# Fitting a minibinder to the loops of a DUF3888 protein

The surface this binder covered was made mostly of loops. On the target, a DUF3888 domain-containing protein from Lacrimispora, two stretches carrying proline and histidine offered rings to pack against and backbone to hydrogen bond with, while glutamates added negative charge.

Target sequence: MINLSQNNLKDELILSLLNSYITSAINQYYNQYFNSELEVYNYENEVLDITSLNYLTVRIGVFPQIGAHNPVGYDRLTYIVDASGTAILQKYEHLASYEIPPHLKDTITKPLPRN

Starting minibinder, 91 residues: LSRSLEFREGKSFEEKKEDLADQAIEIAEYAEKEGEVDEEAVKWFVDLVVEIPPEGELADDMIEFIEKQLEKYPGNKAYQELLKRFKEARQ

Predicted starting complex, target first:
């Protein structure tokens, strides 16, 4: 029987296994806007749903950050995961852009899309 | 425009306040860099610090930080007013 703490552990495991894929996708998207690397932190990310209609599909909500406390946006990533554990990014959705604090203004190369 | 409200809505109360304090310190250190005051950064700092509850270890840490900043910049009115706010709220 699965309870809330067990579901949280499964989500943490999923996020850990997908971490390199998520980090790569985030930086591929944000490289056009910033000259600094973006980070994601598993404890802030969210497994939104998992479906298996044709393929195992995982949707992840993420808050990309420049440094540990400076989120720049909210994005939703959809992965198809095959039996070998390889993940393919099916969709990248940029859902929100946040105001960039003044100490990071020099990292901006292009304004984020407006909400 | 929201200053990452959605980011902090998913956090526990304690996690939210630690994030706010850490970000505020980063901004304050930037604001006073190179001997000039960045007024926009000072406003950001103030806006973040007023969200910190006036009691507890986090408030103690922020008071200590502000006191150290006032040693460097004794005429800074934003730091003076924030320190007064914390001390008055704790009486």
């Amino acid at each position: 029987m699965i309870n809330l703490s067990q579901n949280n552990l499964k989500d943490e495991l999923i996020l850990s296994l997908l971490n390199s894929y998520i980090t790569s996708a985030i930086n591929q998207y944000y490289n056009q806007y910033f000259n600094s690397e973006l980070e994601v932190y598993n404890y802030e990310n969210e497994v939104l749903d998992i479906t298996s209609l044709n393929y195992l599909t995982v949707r992840i909500g993420v808050f990309p950050q420049i440094g540990a406390h400076n989120p720049v946006g909210y994005d939703r990533l959809t992965y198809i995961v095959d039996a070998s554990g390889t993940a393919i990014l099916q969709k990248y959705e940029h859902l929100a852009s946040y105001e960039i604090p003044p100490h990071l203004k020099d990292t901006i190369t292009k304004p984020l899309p407006r909400n | 425009l929201s200053r990452s409200l959605e980011f902090r809505e998913g956090k526990s109360f304690e996690e939210k306040k630690e994030d706010l304090a850490d970000q505020a310190i980063e901004i304050a250190e930037y604001a006073e860099k190179e001997g000039e005051v960045d007024e926009e950064a000072v406003k950001w700092f103030v806006d973040l610090v007023v969200e910190i509850p006036p009691e507890g270890e986090l408030a103690d840490d922020m008071i200590e930080f502000i006191e150290k900043q006032l040693e460097k910049y004794p005429g800074n009115k934003a730091y003076q007013e924030l320190l007064k706010r914390f001390k008055e709220a704790r009486q």

The binder met this surface with its N-terminal loop and first two helices. Each candidate added a few swaps to the best design so far, called the reference. All structures and changes in binding came from computer prediction, with nothing measured at the bench.

## 1. R3Y + K11W + W44I

In the binder's loop, R3 and K11 formed salt bridges with target E99 and E44, while W44 on helix 2 lay along target residues E99 to P102. Computed binding went down sharply, and no reliable pose emerged. Losing two charge pairs and a broad aromatic surface together probably removed too much support.

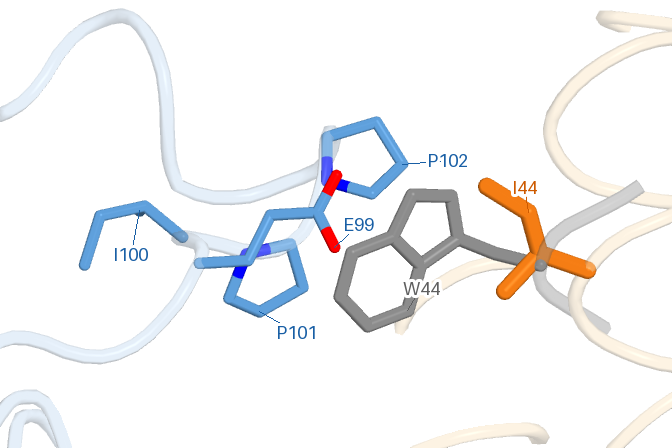
W44I overlaid on the reference pose near target E99 to P102, with the old side chain gray, the new one orange and target residues blue. These views use one predicted model apiece and draw its polar contacts as dashes; the text goes by what most predictions agree on, which may be fewer bonds.

## 2. S4G + D19I

Loop residue S4 rested on target P71. On helix 1, D19 hydrogen bonded to target H69 but sat near target E44, another negative charge. The calculation strongly favored this candidate, which became the reference.

I19 packed against H69, and G4 only grazed target Y98. Binder D22 lost its hold on H69, while E6, Q23 and E26 gained packing on target F63, N70 and G67, respectively. Relief of charge repulsion was a plausible cause, though glycine's flexibility may also have helped the loop settle.

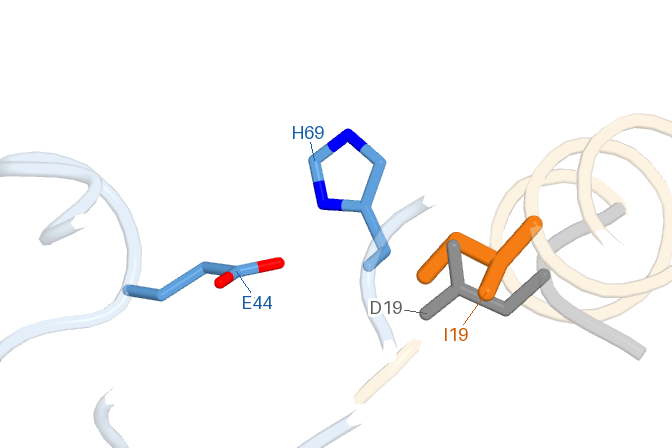
D19I beside target E44 and H69.

## 3. E6M + E26L

Loop residue E6 touched target F63 and hydrogen bonded to Y98. From helix 1, E26 nestled among target G67, A68, H103 and L104, hydrogen bonding to N70, H103 and the A68 backbone. This was a far poorer predicted binder, with no dependable placement. Neither replacement could reproduce glutamate's hydrogen bonds, a likely source of the loss.

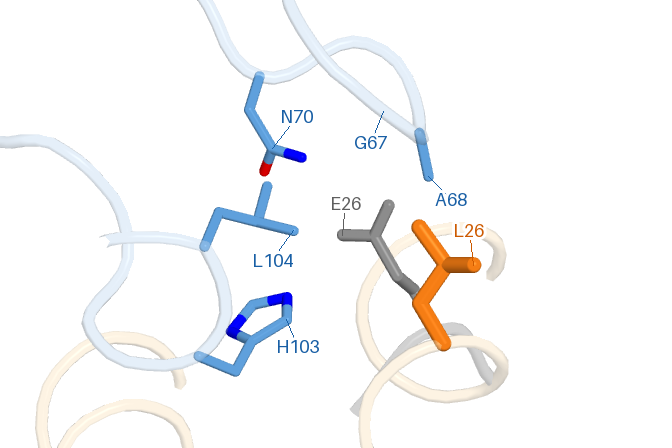
E26L overlaid on the reference pose among target G67, A68, N70, H103 and L104.

## 4. E6A + E26W + I27N

The same two binder glutamates changed, along with I27, which leaned on target H103. The combination was heavily disfavored by the calculation, and its pose was uncertain. Tryptophan may have fitted badly in the polar niche between the target loops, while the other swaps offered less nonpolar surface for packing.

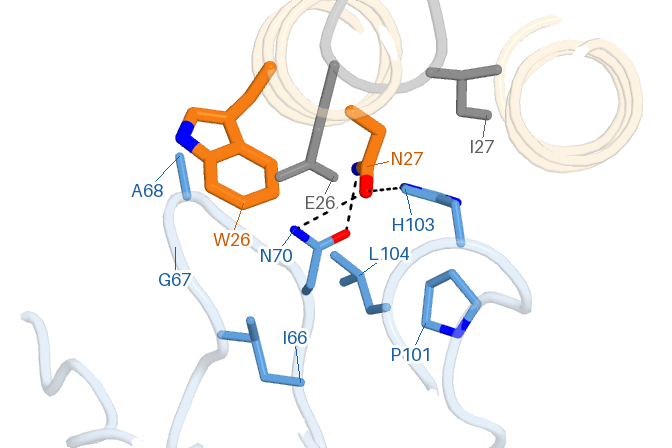
E26W + I27N near target G67, A68, N70 and H103.

## 5. G4Q + D38T

Both binder loop positions made only light contact, G4 with target Y98 and D38 with target P102 and H103. Computed binding fell a long way.

Q4 packed on target P71 and hydrogen bonded to the P71 and E99 backbones, but T38 made no lasting contact and binder L1 left target S97 to E99. The new bonds may have come at the cost of displacing the N-terminus.

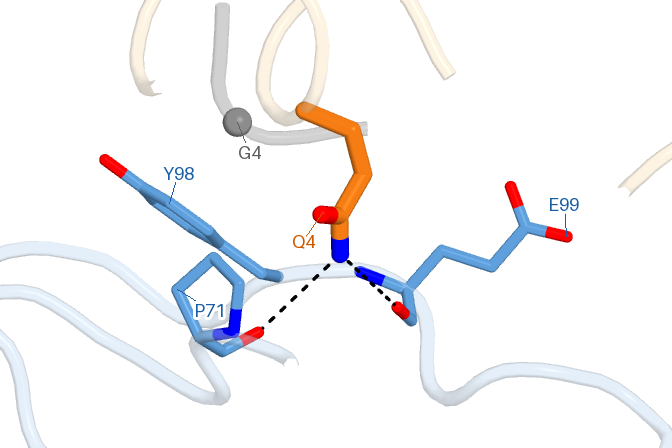
G4Q with target P71, Y98 and E99.

## 6. F7E + A41V

Loop residue F7 sat against target E44, F63, Q65 and P71, while A41 on helix 2 met target P102 and H103. The result was a much poorer predicted binder.

V41 kept alanine's partners, but E7 retained only F63, and binder E6 lost its F63 packing and Y98 hydrogen bond. Replacing the ring with an acid probably loosened the loop.

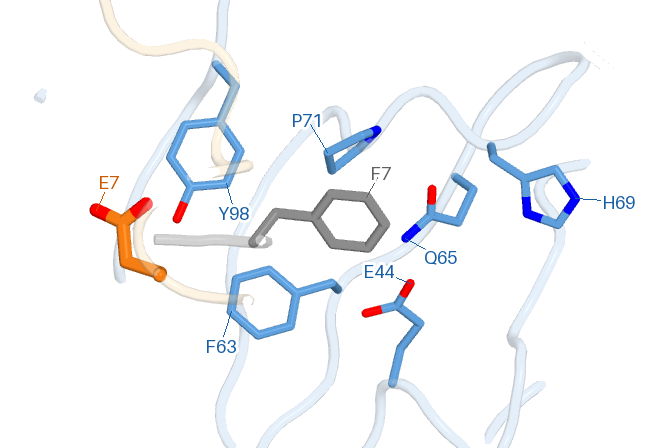
F7E among target E44, F63, Q65 and P71.

## 7. G4Y + Q23S

G4 skimmed target Y98. From helix 1, Q23 hydrogen bonded to target N70 and the backbone of A68 and H69. The calculation disfavored the pair by a wide margin.

Y4 found no stable partner, S23 only brushed A68, and binder L1 again came away. Serine was probably too short to make glutamine's bonds, and tyrosine may have disturbed the loop.

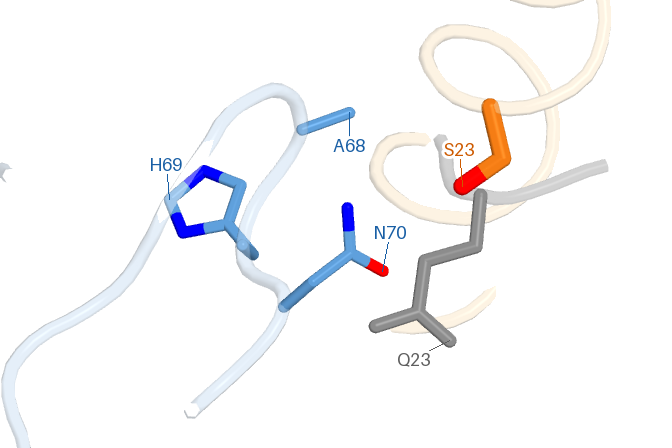
Q23S beside target A68, H69 and N70.

## 8. D38E + E40F + A41I

These binder residues all faced target P102: D38 grazed it, while E40 and A41 packed against it. E40 also formed a salt bridge with target K105. Computed binding dropped steeply, leaving no trustworthy pose. The lost charge pair, or extra bulk where helix 2 approached the target, could have been responsible.

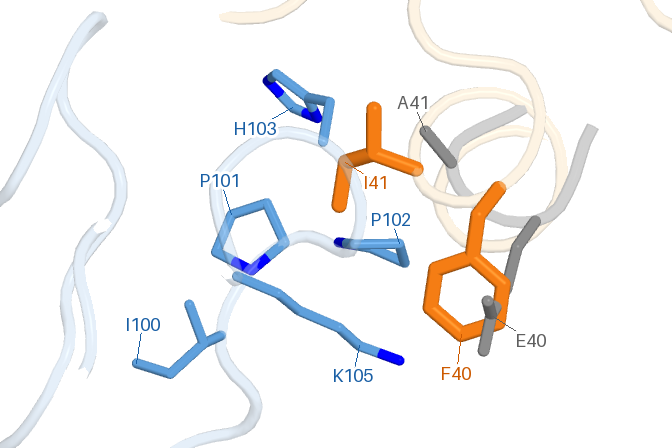
E40F + A41I overlaid on the reference pose near target P102, H103 and K105.

## 9. F7M + K11R + I19V

F7 occupied the patch around target F63, K11 paired with target E44, and I19 rested on target H69. Predicted binding went down substantially.

R11 and V19 preserved their predecessors' contacts, but M7 had no steady partner, and binder R3 lost its salt bridge. That pattern pointed toward the missing ring, although the swaps were not tested separately.

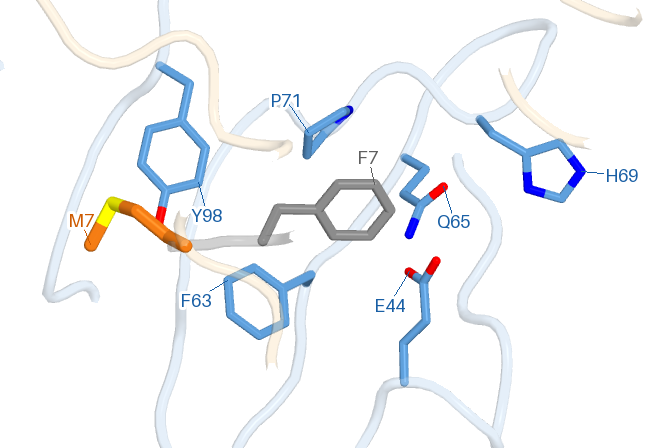
F7M near target E44, F63, Q65 and P71.

## 10. R3E + F7E

R3 supplied the salt bridge to target E99, and F7 lay between target E44, F63, Q65 and P71. This candidate was strongly disfavored by the calculation.

E3 hardly reached target Y98, E7 sat near the like charge of E44, and binder S2 lost its backbone hydrogen bond to E99. The target's glutamates likely repelled the more acidic loop.

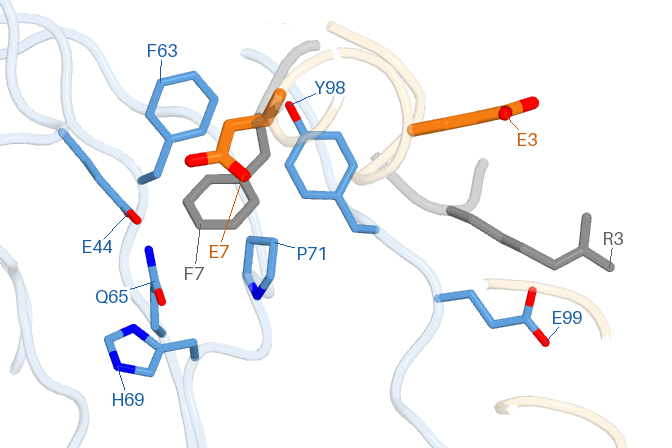
R3E + F7E with target E44, F63, Y98 and E99.

## 11. R3A + K11N + A41W

R3 and K11 paired with target E99 and E44, and little A41 fitted against target P102 and H103. A far poorer predicted binder resulted, with no convincing placement. Neutral side chains could not keep the salt bridges, and tryptophan may have been too large for alanine's space.

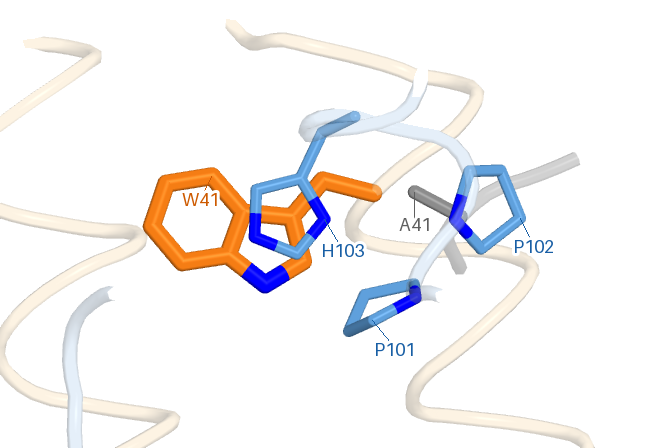
A41W overlaid on the reference pose beside target P101, P102 and H103.

## 12. I19N + Q23M

On helix 1, I19 packed against target H69 and Q23 hydrogen bonded along target A68 to N70. Computed binding went down markedly.

N19 still touched H69, and binder R8 and D22 gained hydrogen bonds to it, but M23 merely skimmed the loop. Methionine has roughly glutamine's reach without its amide, suggesting that length alone was insufficient, though I19N may have contributed.

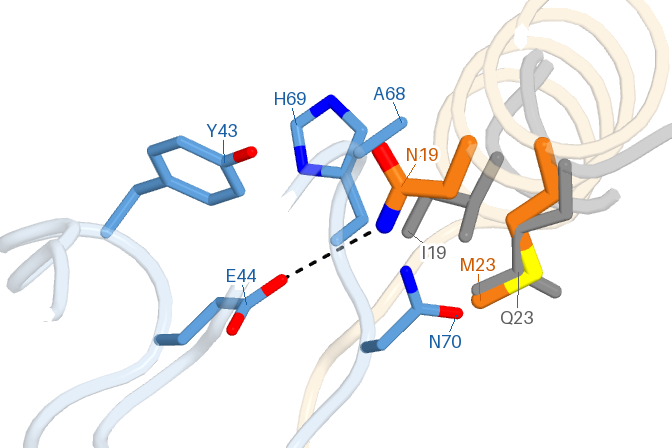
I19N + Q23M near target E44, A68, H69 and N70.

## 13. L1M + F7E

L1 lay along target S97 to E99, and F7 covered the patch around target F63 and P71. The calculation disfavored this pair.

M1 kept leucine's contacts. E7 packed on F63 and P71 and hydrogen bonded to target Q65, but approached target E44, while binder R3 lost its salt bridge. The poorer charge pairing probably outweighed the added bond.

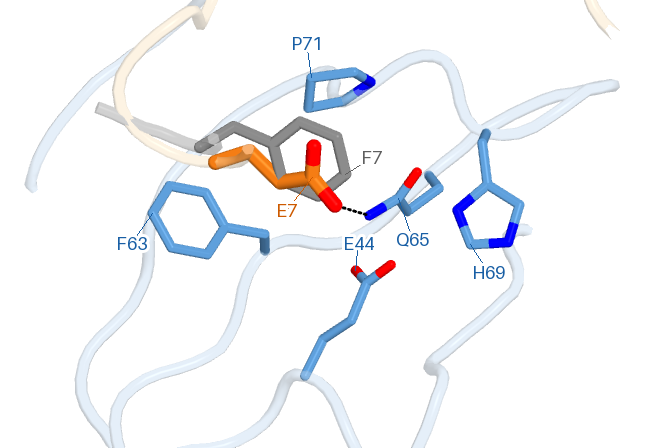
F7E with target E44, F63, Q65, H69 and P71.

## 14. L1M + F7Y + R8Y

L1 touched target S97 to E99, F7 packed against target E44, F63, Q65 and P71, and neighboring R8 had no consistent partner. Computed binding went up, and this candidate became the reference.

Y7 kept all of phenylalanine's packing and added hydrogen bonds to E44 and Q65. M1 and Y8 made only glancing contacts, and binder Q23 lost its bond to target A68. Tyrosine's hydroxyl seemed well suited to the patch's polar rim, but the gain belonged to the three swaps together.

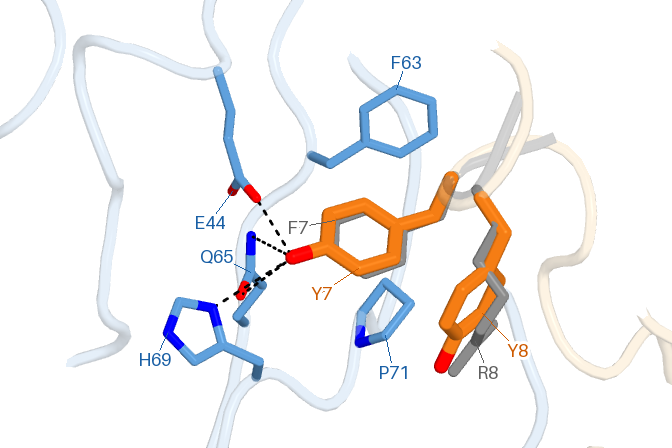
F7Y + R8Y among target E44, F63, Q65, H69 and P71.

## 15. E6L + Y7K

E6 rested on target F63 and Y98, while Y7 combined ring packing with hydrogen bonds to target E44 and Q65. The pair gave a poorer predicted binder.

L6 packed on target F63 and Y74. K7 formed a salt bridge with E44 and hydrogen bonded to Q65 and the target's H69 backbone. Farther away, binder E40 lost its bridge to target K105. These mixed changes did not clearly explain the decline.

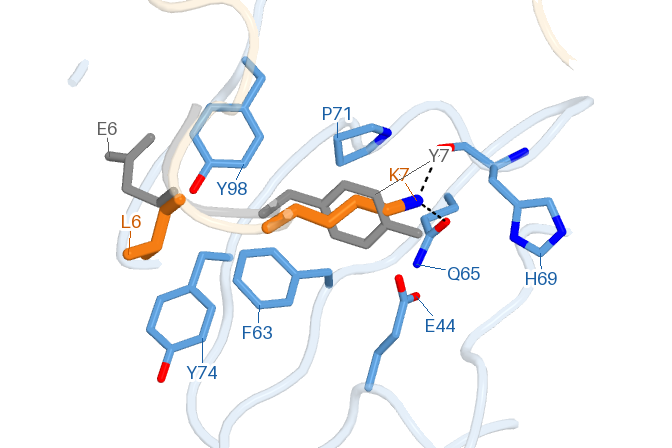
E6L + Y7K near target E44, F63, Q65, Y74 and Y98.

## 16. M1K + D22M + E26H

M1 brushed target S97 and E99, D22 on helix 1 brushed target A68, and E26 linked both target loops through hydrogen bonds. Computed binding fell sharply.

K1 packed on E99 and M22 on target H69, but H26 made only faint contact with A68 and H103. The added packing apparently could not replace the carboxylate's network.

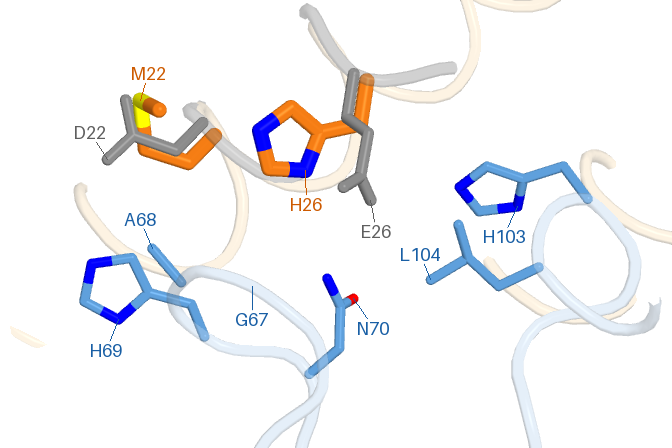
D22M + E26H with target A68, H69, N70 and H103.

## 17. M1Y + E6W + Y8G

In the binder's loop, M1 lightly touched target S97 and E99, E6 met F63 and Y98, and Y8 grazed H69 and P71. The calculation heavily disfavored the combination.

Y1 engaged target Y74 and Y98, W6 packed on E44, F63 and P71, and G8 had no stable contact. Binder Y7 lost its hold on E44, and R3 its salt bridge. Tryptophan may have competed with Y7 for the same patch.

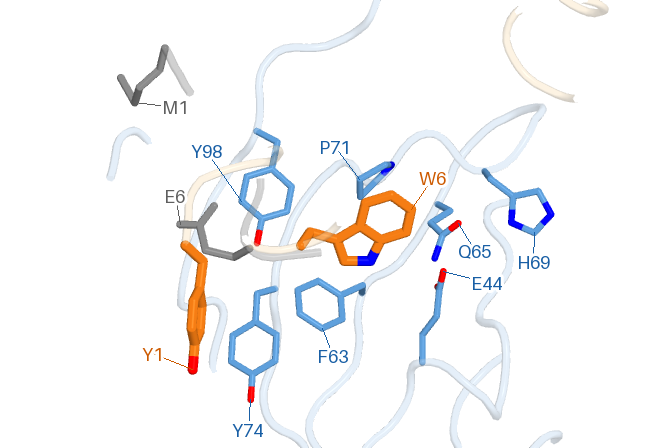
M1Y + E6W near target E44, F63, P71, Y74 and Y98, with the reference overlaid on the new pose.

## 18. Y7R + E26G

Y7 hydrogen bonded to target E44 and Q65, and E26 to target A68, N70 and H103. This was a much poorer predicted binder, and its pose remained unresolved. Glycine removed the side chain joining the target loops and may have weakened helix 1, while arginine probably could not mimic the ring's fit.

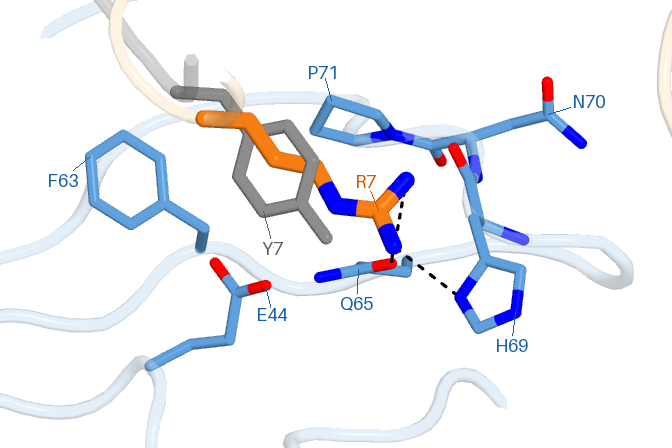
Y7R among target E44, F63, Q65 and P71.

## What this target wants from a binder

The best design was candidate 14, carrying L1M + S4G + F7Y + R8Y + D19I. It was a far better predicted binder than the start, with a confidently modelled interface.

Final sequence: MSRGLEYYEGKSFEEKKEILADQAIEIAEYAEKEGEVDEEAVKWFVDLVVEIPPEGELADDMIEFIEKQLEKYPGNKAYQELLKRFKEARQ

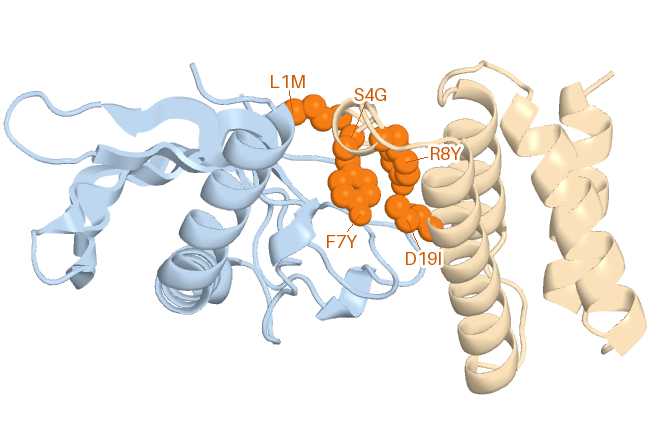
The whole final complex, with the target pale blue, the binder pale orange and side chains that differ from the start as orange spheres.

Because swaps always came in groups, the preferences at single positions were inferences. In the binder's loop, the predictions favored an aromatic ring at position 7, with tyrosine both packing on target F63 and P71 and bonding to E44 and Q65. They also favored glycine at 4 and positive residues at 3 and 11 facing target E99 and E44, alongside the backbone bond from S2 to E99.

On helix 1, the favored pattern was nonpolar isoleucine at 19 against target H69, glutamine at 23 bonding to H69 and N70, and glutamate at 26 joining A68 and N70 to H103. Binder I27, Y30, a small A41 and an aromatic W44 covered target P101 to L104, while E40 paired with K105.

The predictions disfavored candidates that put acids near the target's glutamates, added bulk at 4 or 41, removed the ring at 7, or replaced E6, Q23 or E26. New contacts elsewhere repeatedly failed to make up for those changes.